# Substitutions in an antibody Fv against a TusA family sulfurtransferase

Target, a TusA family sulfurtransferase from Thiohalophilus sp.: MSDTNKVIDARDTFCPGPLMELITHMKQAEVGETLELLSTDEGSGNDVPEWVNKVGHELVSSEKIDGVWHIFIRKMK

Starting Fv: VH: EVQLQQSGPELVKPGASVKISCKASGYVFKNSVLNWVKQSPEKSLEWIGEMLPLFEFATYNQNFKAKATLTVDQSSSTAYMQLKSLTSEDSAVYYCARWSSLKYDGRPIQEVVWGTGTTVTVSS VL: DIQMTQSPASLSASVGATVTITCRTSENIGNRLAWYQQRQGKSPQLLVYAASYLADGVPSRFSGSGSGTQYSLKINSLQSEDVARYYCQHLVLFSSTFGGGTQLEIK

Folding the sequences together gives this model.
Amino acid sequence: MSDTNKVIDARDTFCPGPLMELITHMKQAEVGETLELLSTDEGSGNDVPEWVNKVGHELVSSEKIDGVWHIFIRKMK
Amino acid sequence: EVQLQQSGPELVKPGASVKISCKASGYVFKNSVLNWVKQSPEKSLEWIGEMLPLFEFATYNQNFKAKATLTVDQSSSTAYMQLKSLTSEDSAVYYCARWSSLKYDGRPIQEVVWGTGTTVTVSS
Amino acid sequence: DIQMTQSPASLSASVGATVTITCRTSENIGNRLAWYQQRQGKSPQLLVYAASYLADGVPSRFSGSGSGTQYSLKINSLQSEDVARYYCQHLVLFSSTFGGGTQLEIK
Repeated sequence: MSDTNKVIDARDTFCPGPLMELITHMKQAEVGETLELLSTDEGSGNDVPEWVNKVGHELVSSEKIDGVWHIFIRKMK
Repeated sequence: EVQLQQSGPELVKPGASVKISCKASGYVFKNSVLNWVKQSPEKSLEWIGEMLPLFEFATYNQNFKAKATLTVDQSSSTAYMQLKSLTSEDSAVYYCARWSSLKYDGRPIQEVVWGTGTTVTVSS
Repeated sequence: DIQMTQSPASLSASVGATVTITCRTSENIGNRLAWYQQRQGKSPQLLVYAASYLADGVPSRFSGSGSGTQYSLKINSLQSEDVARYYCQHLVLFSSTFGGGTQLEIK
């Protein structure tokens, strides 16, 4: 099954906005699907990985490039 | 308009439990975080925990893990906090507060709306 | 755990004065700080979010500033209706901490 990179653009929102957007889209995604979150909130670099680990999804990668967090998450369940 | 109506005051004996309700009106729970806060008689504020109602996911302050349980009923847009094994130190005003983020005219904003408060008095 | 030291604990000033309340944090919190006003017998109300953004409906005489480990709430042209208790909060997911509060009175 191929991965699908849906982009969730949560730039220009503050916490808790970026995580709430991720959670909403994750609920609708298929198992095995990869989602990319874009966030300009500094806290996303910590909050998103922490949530992903707590609920049992896969953190594929997390990078901050030119002030924007690019976080890839794979739905595992 | 978002309003958080909390249940009325409680006068209880030591060792009892209470369940405080926080009903959201005019708005659904999604895309928000519900915080629970204790305000002591000395007016200090302590964060008890948070509920992400869409996933029924709760996180607790370590100091309250043995004291508080957070739940939601999504069909009635109501969040609950149960406090157990009450002592006089639990006498306080308890608040729920809704934390959310949105955009307005292209710029980010945050909202925090506090509930009406629930006074709990634990008598000897 | 982040410690939040709010000062002063109490403050008395005349109508028309400018007052400043300070919140110092034990580490850099990246402007993830809110200010609240709580009038006697009422629930707290948000004044400032993200350290410096004024919440909707809050009079422009209120302003927030600061960065890193030091943050301030400033009230210009103090009004009698500003008598209240003020709190700062490190507003984040998964944990949170409040400052000890500042009681503002009119002298």

The site combines a target loop, R11 to P16, with helical surfaces bearing hydrophobic L19, M20, I23 and W51 and charged K27, E42, D47 and K54. Binder residues are marked HC (heavy chain) or LC (light chain), and unmarked residues are the target's. Numbering is sequential along each chain. All structures and binding outcomes here are computational estimates, not measurements.

## Step 1: HC S101G and HC L102Y

Problem: How do these neighboring CDR-H3 substitutions fare?

Solution: Predicted affinity rises, and the variant becomes the parent sequence. HC S101 gives up a hydrogen bond to the F14 backbone, leaving glycine only grazing F14 to G17. HC Y102 brushes D12 and T13, where leucine had no lasting contact. These faint contacts do not explain the gain.

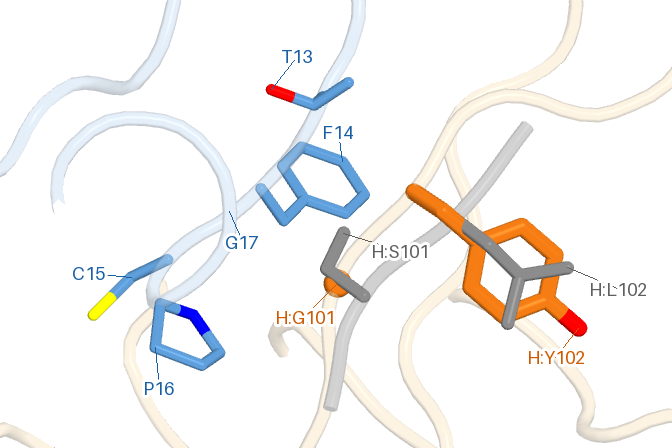
HC S101G and HC L102Y beside T13 to G17, with old side chains gray, new ones orange and target residues blue. Each close-up shows one of several predicted models, with close polar atoms joined by dashes; the description keeps to bonds found in a majority of the models.

## Step 2: HC S32G, HC F55D and HC W99L

Problem: What follows from shrinking a residue in each HC CDR?

Solution: The trio is predicted to be advantageous and is carried forward. HC F55 lay against V55, whereas aspartate meets I23 and hydrogen-bonds to W51. HC L99 keeps the P16 contact but loses C15, and HC position 32 still only skims M20. Pairing a carboxylate with the indole NH plausibly helps, though no substitution is isolated.

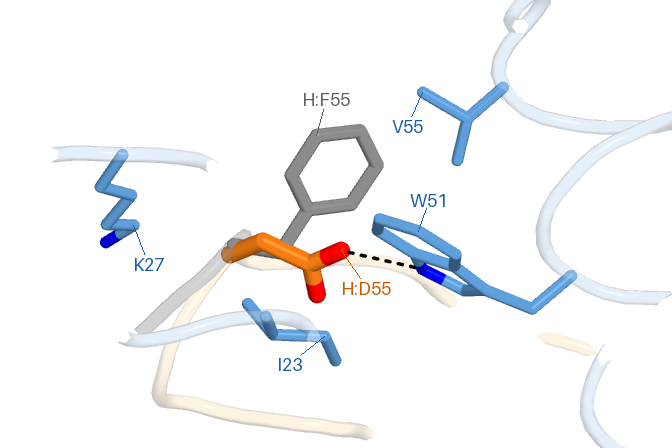
HC F55D among I23, K27, W51 and V55.

## Step 3: HC D55I and HC F57L

Problem: Do two aliphatic side chains suit CDR-H2?

Solution: They are predicted to be tolerated, without gain, so the parent sequence stays. HC I55 touches I23 and W51 but cannot form the hydrogen bond. HC L57 hardly reaches W51 and V55, whereas phenylalanine rested on K54 and V55. New contacts, including LC N31 with E42, may compensate.

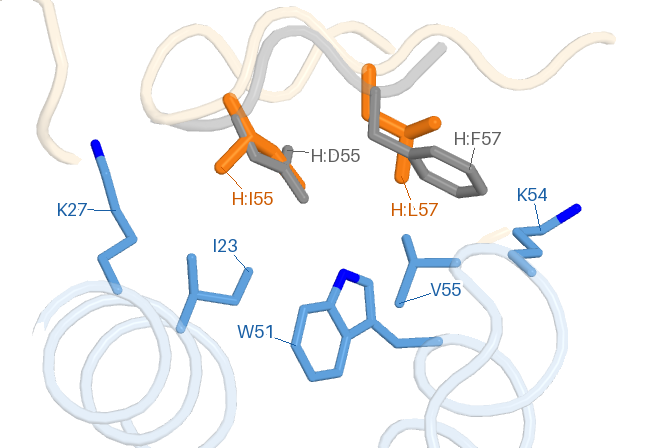
HC D55I and HC F57L near I23, W51, K54 and V55.

## Step 4: HC L54I and HC Q110Y

Problem: What happens with a leucine isomer in CDR-H2 and a ring in CDR-H3?

Solution: Predicted affinity falls sharply, and neither is kept. HC I54 retains leucine's contacts and adds packing against T24 and K27. HC Y110 still meets F14 but loses glutamine's hydrogen bond to the C15 backbone. Replacing that polar anchor with a bulky ring is the likelier cause.

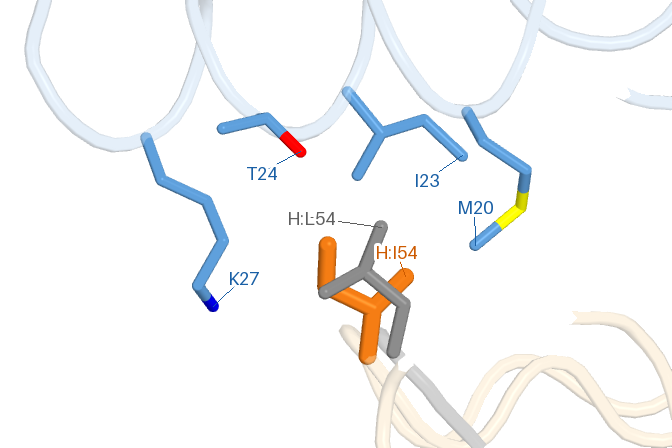
HC L54I beside M20, I23, T24 and K27.

## Step 5: HC F57L and LC G30S

Problem: How does this CDR-H2 leucine do alongside a CDR-L1 serine?

Solution: The pair ranks better and joins the parent sequence. HC L57 keeps K54 while releasing V55. LC S30 settles against E42, which glycine scarcely reached, and LC F94 gains K54. Closer LC packing may account for the benefit.

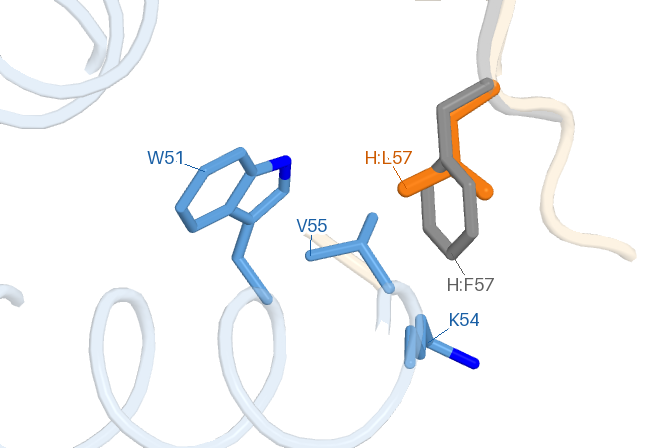
HC F57L near W51, K54 and V55.

## Step 6: HC G106D and LC Y49D

Problem: What do aspartates in CDR-H3 and the LC framework do?

Solution: They are predicted to weaken binding and are dropped. HC position 106 has no stable contact either way. LC D49 loses the tyrosine's contact with F14, and LC Y53 also lets go of it. That hydrophobic ring probably prefers aromatic neighbors to a charge.

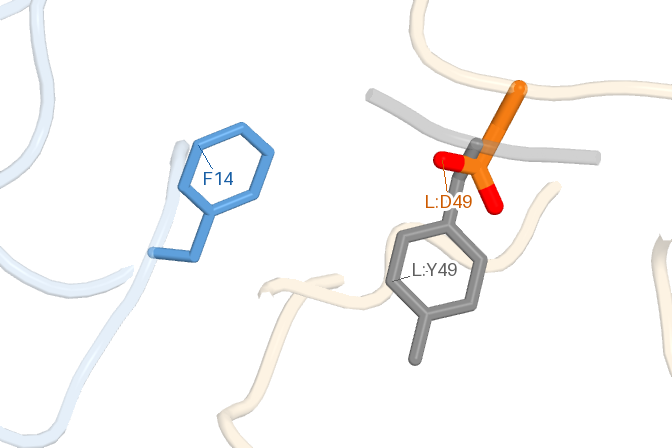
LC Y49D beside F14.

## Step 7: HC D55F, LC S30D and LC Y53N

Problem: What if phenylalanine returns to CDR-H2 while CDR-L1 and CDR-L2 change?

Solution: The variant ranks worse, leaving the parent sequence unchanged. HC F55 contacts I23, W51 and V55 without the hydrogen bond. LC D30 puts negative charge beside E42, and LC N53 retains little of tyrosine's contact with F14. Each could contribute.

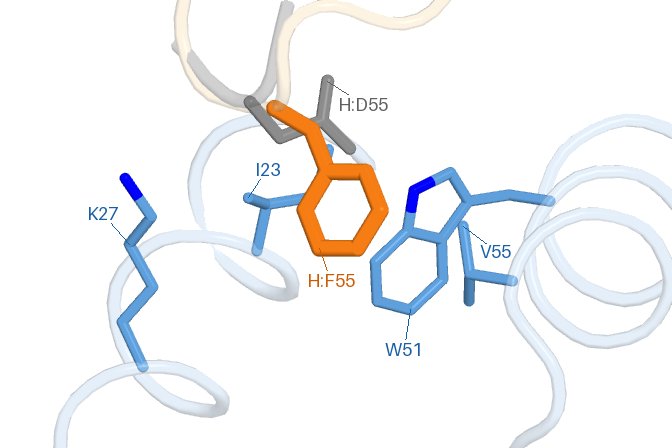
HC D55F among I23, K27, W51 and V55.

## Step 8: HC L52M, HC L54I and LC V92P

Problem: How do nonpolar exchanges in CDR-H2 and CDR-L3 compare?

Solution: Predicted affinity holds about level, and they are not adopted. HC position 52 shifts from M20 to L19, while HC I54 preserves the M20 and I23 contacts and the backbone hydrogen bond to K27. LC position 92 remains without a firm contact. Conserved hydrophobic character may explain the tolerance.

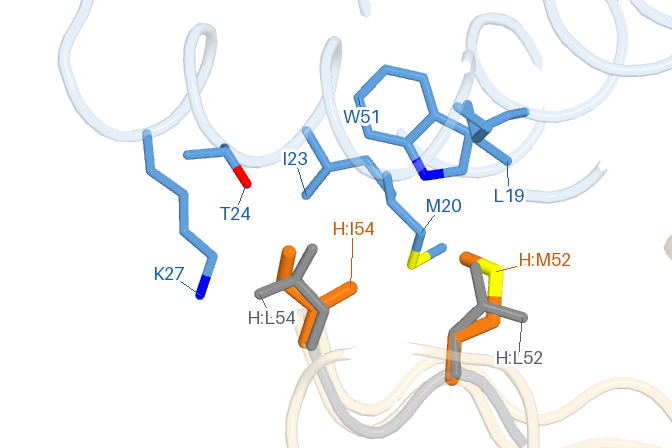
HC L54I and HC L52M near L19, M20, I23 and K27.

## Step 9: HC K103Q, LC R32T and LC L93Y

Problem: What comes of removing two positive charges and enlarging a CDR-L3 residue?

Solution: The set is predicted to be severely damaging and is discarded. HC Q103 loses D12, and LC T32 loses G43. LC L93 spanned C15, P16, L19 and D47, but tyrosine reaches only P16. Poor ring fit and weaker attraction to acidic target residues are both plausible.

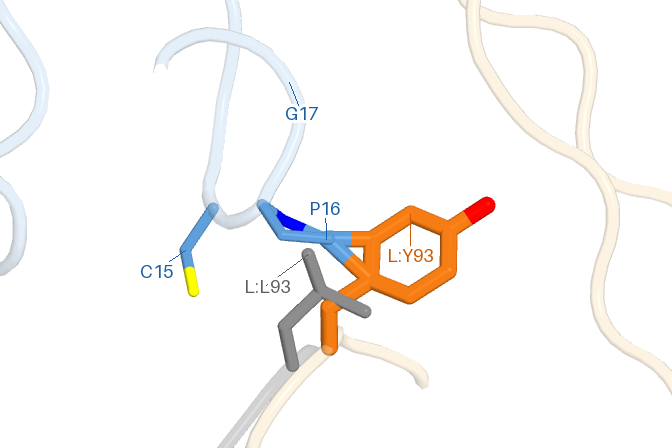
LC L93Y by C15, P16 and G17, with the old binder laid onto the new pose.

## Step 10: HC D55R and LC Y53M

Problem: How does a CDR-H2 charge reversal fare with a CDR-L2 methionine?

Solution: It ranks far worse, so the parent sequence stands. Previously HC D55 engaged I23 and W51, and LC Y53 covered F14. The variant cannot be placed reliably, so its contacts are unknown. Repulsion between arginine and nearby K27 is only a conjecture.

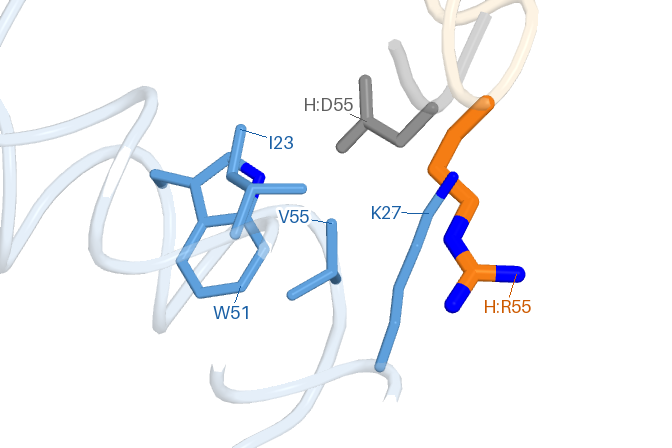
HC D55R near I23, K27, W51 and V55, with the variant laid onto the earlier pose.

## Step 11: HC R107I and LC Y53L

Problem: What is the effect of aliphatic residues in CDR-H3 and CDR-L2?

Solution: Both are predicted to be tolerated, though the parent sequence is retained. HC I107 loses only arginine's glancing contact with D12. LC L53 lies against F14 as tyrosine did, suggesting that hydrophobic bulk can serve here without a ring.

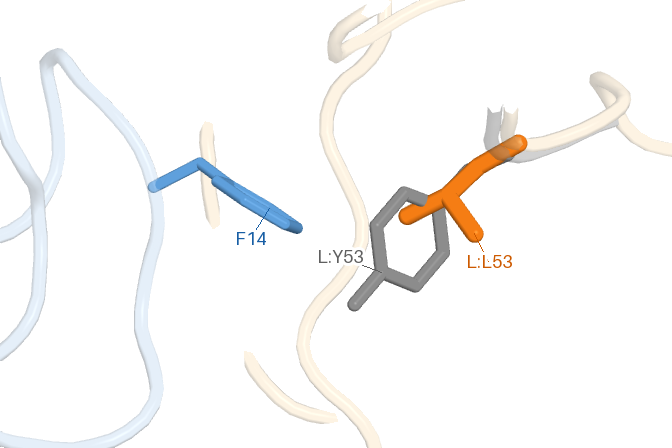
LC Y53L beside F14.

## Step 12: HC L54I, HC D55L and HC I109V

Problem: Does a more hydrophobic CDR-H2, with a trimmed CDR-H3 residue, change the ranking?

Solution: Predicted affinity falls, and the variant is set aside. HC L55 touches I23 and W51 but forfeits the hydrogen bond. HC I54 trades packing against M20 for K27, while HC position 109 stays marginal to F14. The missing hydrogen bond is a reasonable suspect.

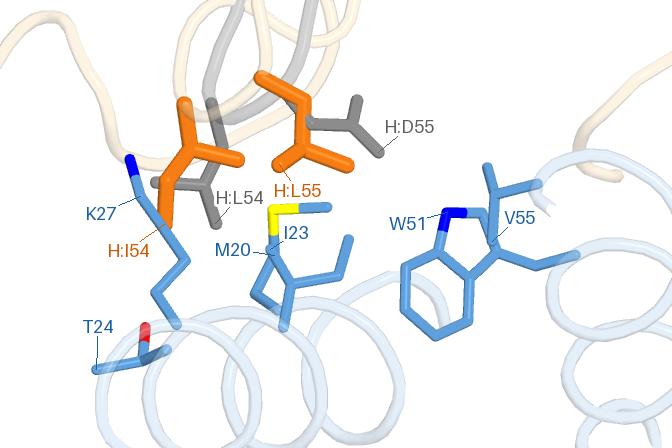
HC L54I and HC D55L near M20, I23, K27 and W51.

## Step 13: HC L52D, HC L57H and HC L99M

Problem: What results from replacing three leucines across CDR-H2 and CDR-H3?

Solution: This is predicted to destabilize the complex greatly, and nothing carries forward. HC L52 rested on M20, which aspartate merely grazes. HC H57 keeps K54, and HC M99 adds C15 to P16. A carboxylate facing hydrophobic M20 and I23 seems the main liability, since shedding its water is costly.

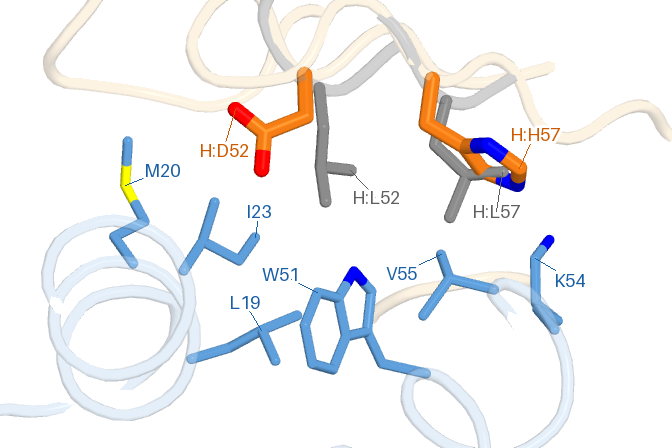
HC L52D and HC L57H near M20, I23, W51 and K54.

## Step 14: HC L57W, LC Y53F and LC L93P

Problem: How do two aromatic substitutions combine with a CDR-L3 proline?

Solution: They rank far worse and are not retained. HC W57 adds W51 to its K54 contact, and LC F53 keeps F14. LC P93 holds C15 and D47 but loses P16 and L19. As in step 9, losing this leucine may matter most, and proline could also constrain the loop.

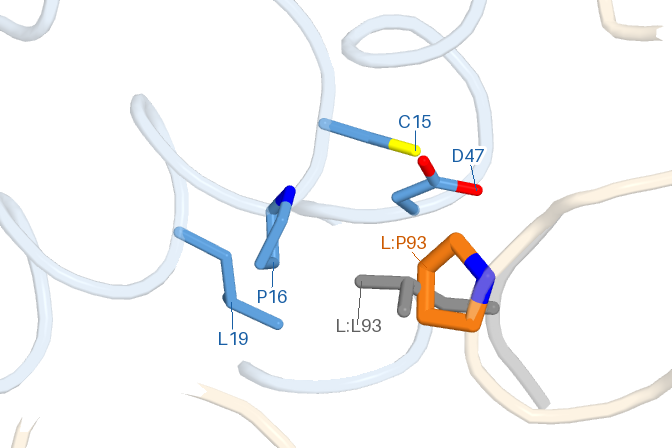
LC L93P among C15, P16, L19 and D47.

## Step 15: HC D55I and HC I109V

Problem: How does this CDR-H2 isoleucine do when paired with a CDR-H3 valine?

Solution: The pair is predicted to weaken binding, and the parent sequence remains. HC V109 only skims F14, like its predecessor. HC I55 contacts I23 and W51 without aspartate's hydrogen bond, the probable cost. Its tolerance in step 3 suggests that accompanying changes can offset this loss.

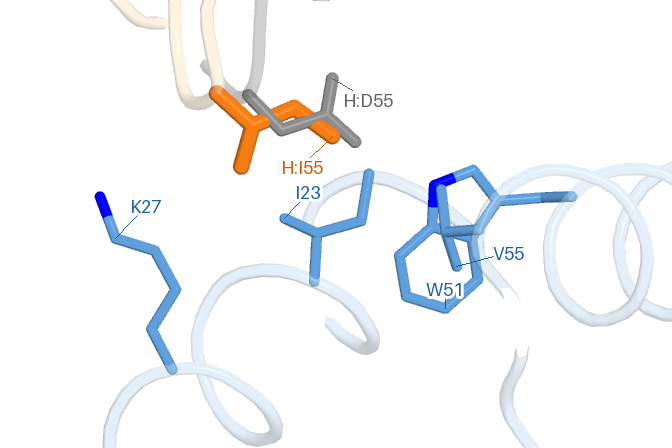
HC D55I among I23, K27, W51 and V55.

## What this target wants

The best design comes from step 5: VH: EVQLQQSGPELVKPGASVKISCKASGYVFKNGVLNWVKQSPEKSLEWIGEMLPLDELATYNQNFKAKATLTVDQSSSTAYMQLKSLTSEDSAVYYCARLSGYKYDGRPIQEVVWGTGTTVTVSS VL: DIQMTQSPASLSASVGATVTITCRTSENISNRLAWYQQRQGKSPQLLVYAASYLADGVPSRFSGSGSGTQYSLKINSLQSEDVARYYCQHLVLFSSTFGGGTQLEIK

It carries HC S32G, F55D, F57L, W99L, S101G and L102Y, plus LC G30S. It ranks far better than the start, with a confidently predicted interface.

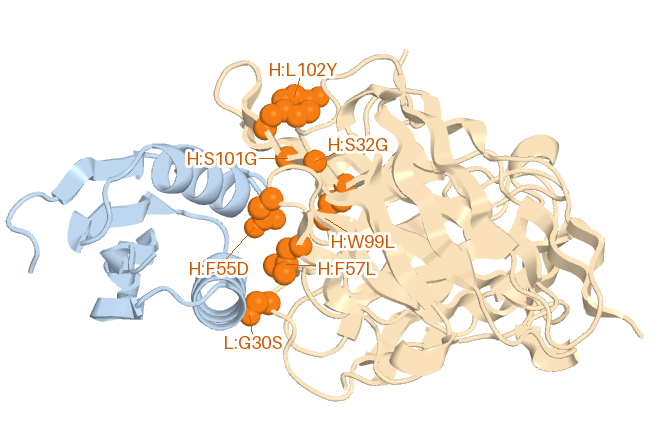
The final complex, with the target pale blue, the binder pale orange and changed side chains as orange spheres.

The predictions favor hydrophobic cover for F14 from LC Y49, LC A50, HC P108 and tyrosine or leucine at LC position 53. They also favor LC L93 against P16 and L19, beside LC F94 on the helices, and nonpolar HC positions 52 and 54 near M20 and I23. The preferred polar partners are HC D55 for W51 and HC Q110 for the C15 backbone.

Designs rank lower with aspartate at HC position 52 or LC positions 30 and 49, arginine at HC position 55, tyrosine at HC position 110, or tyrosine or proline at LC position 93. Because these substitutions all come in groups, each warning remains an inference.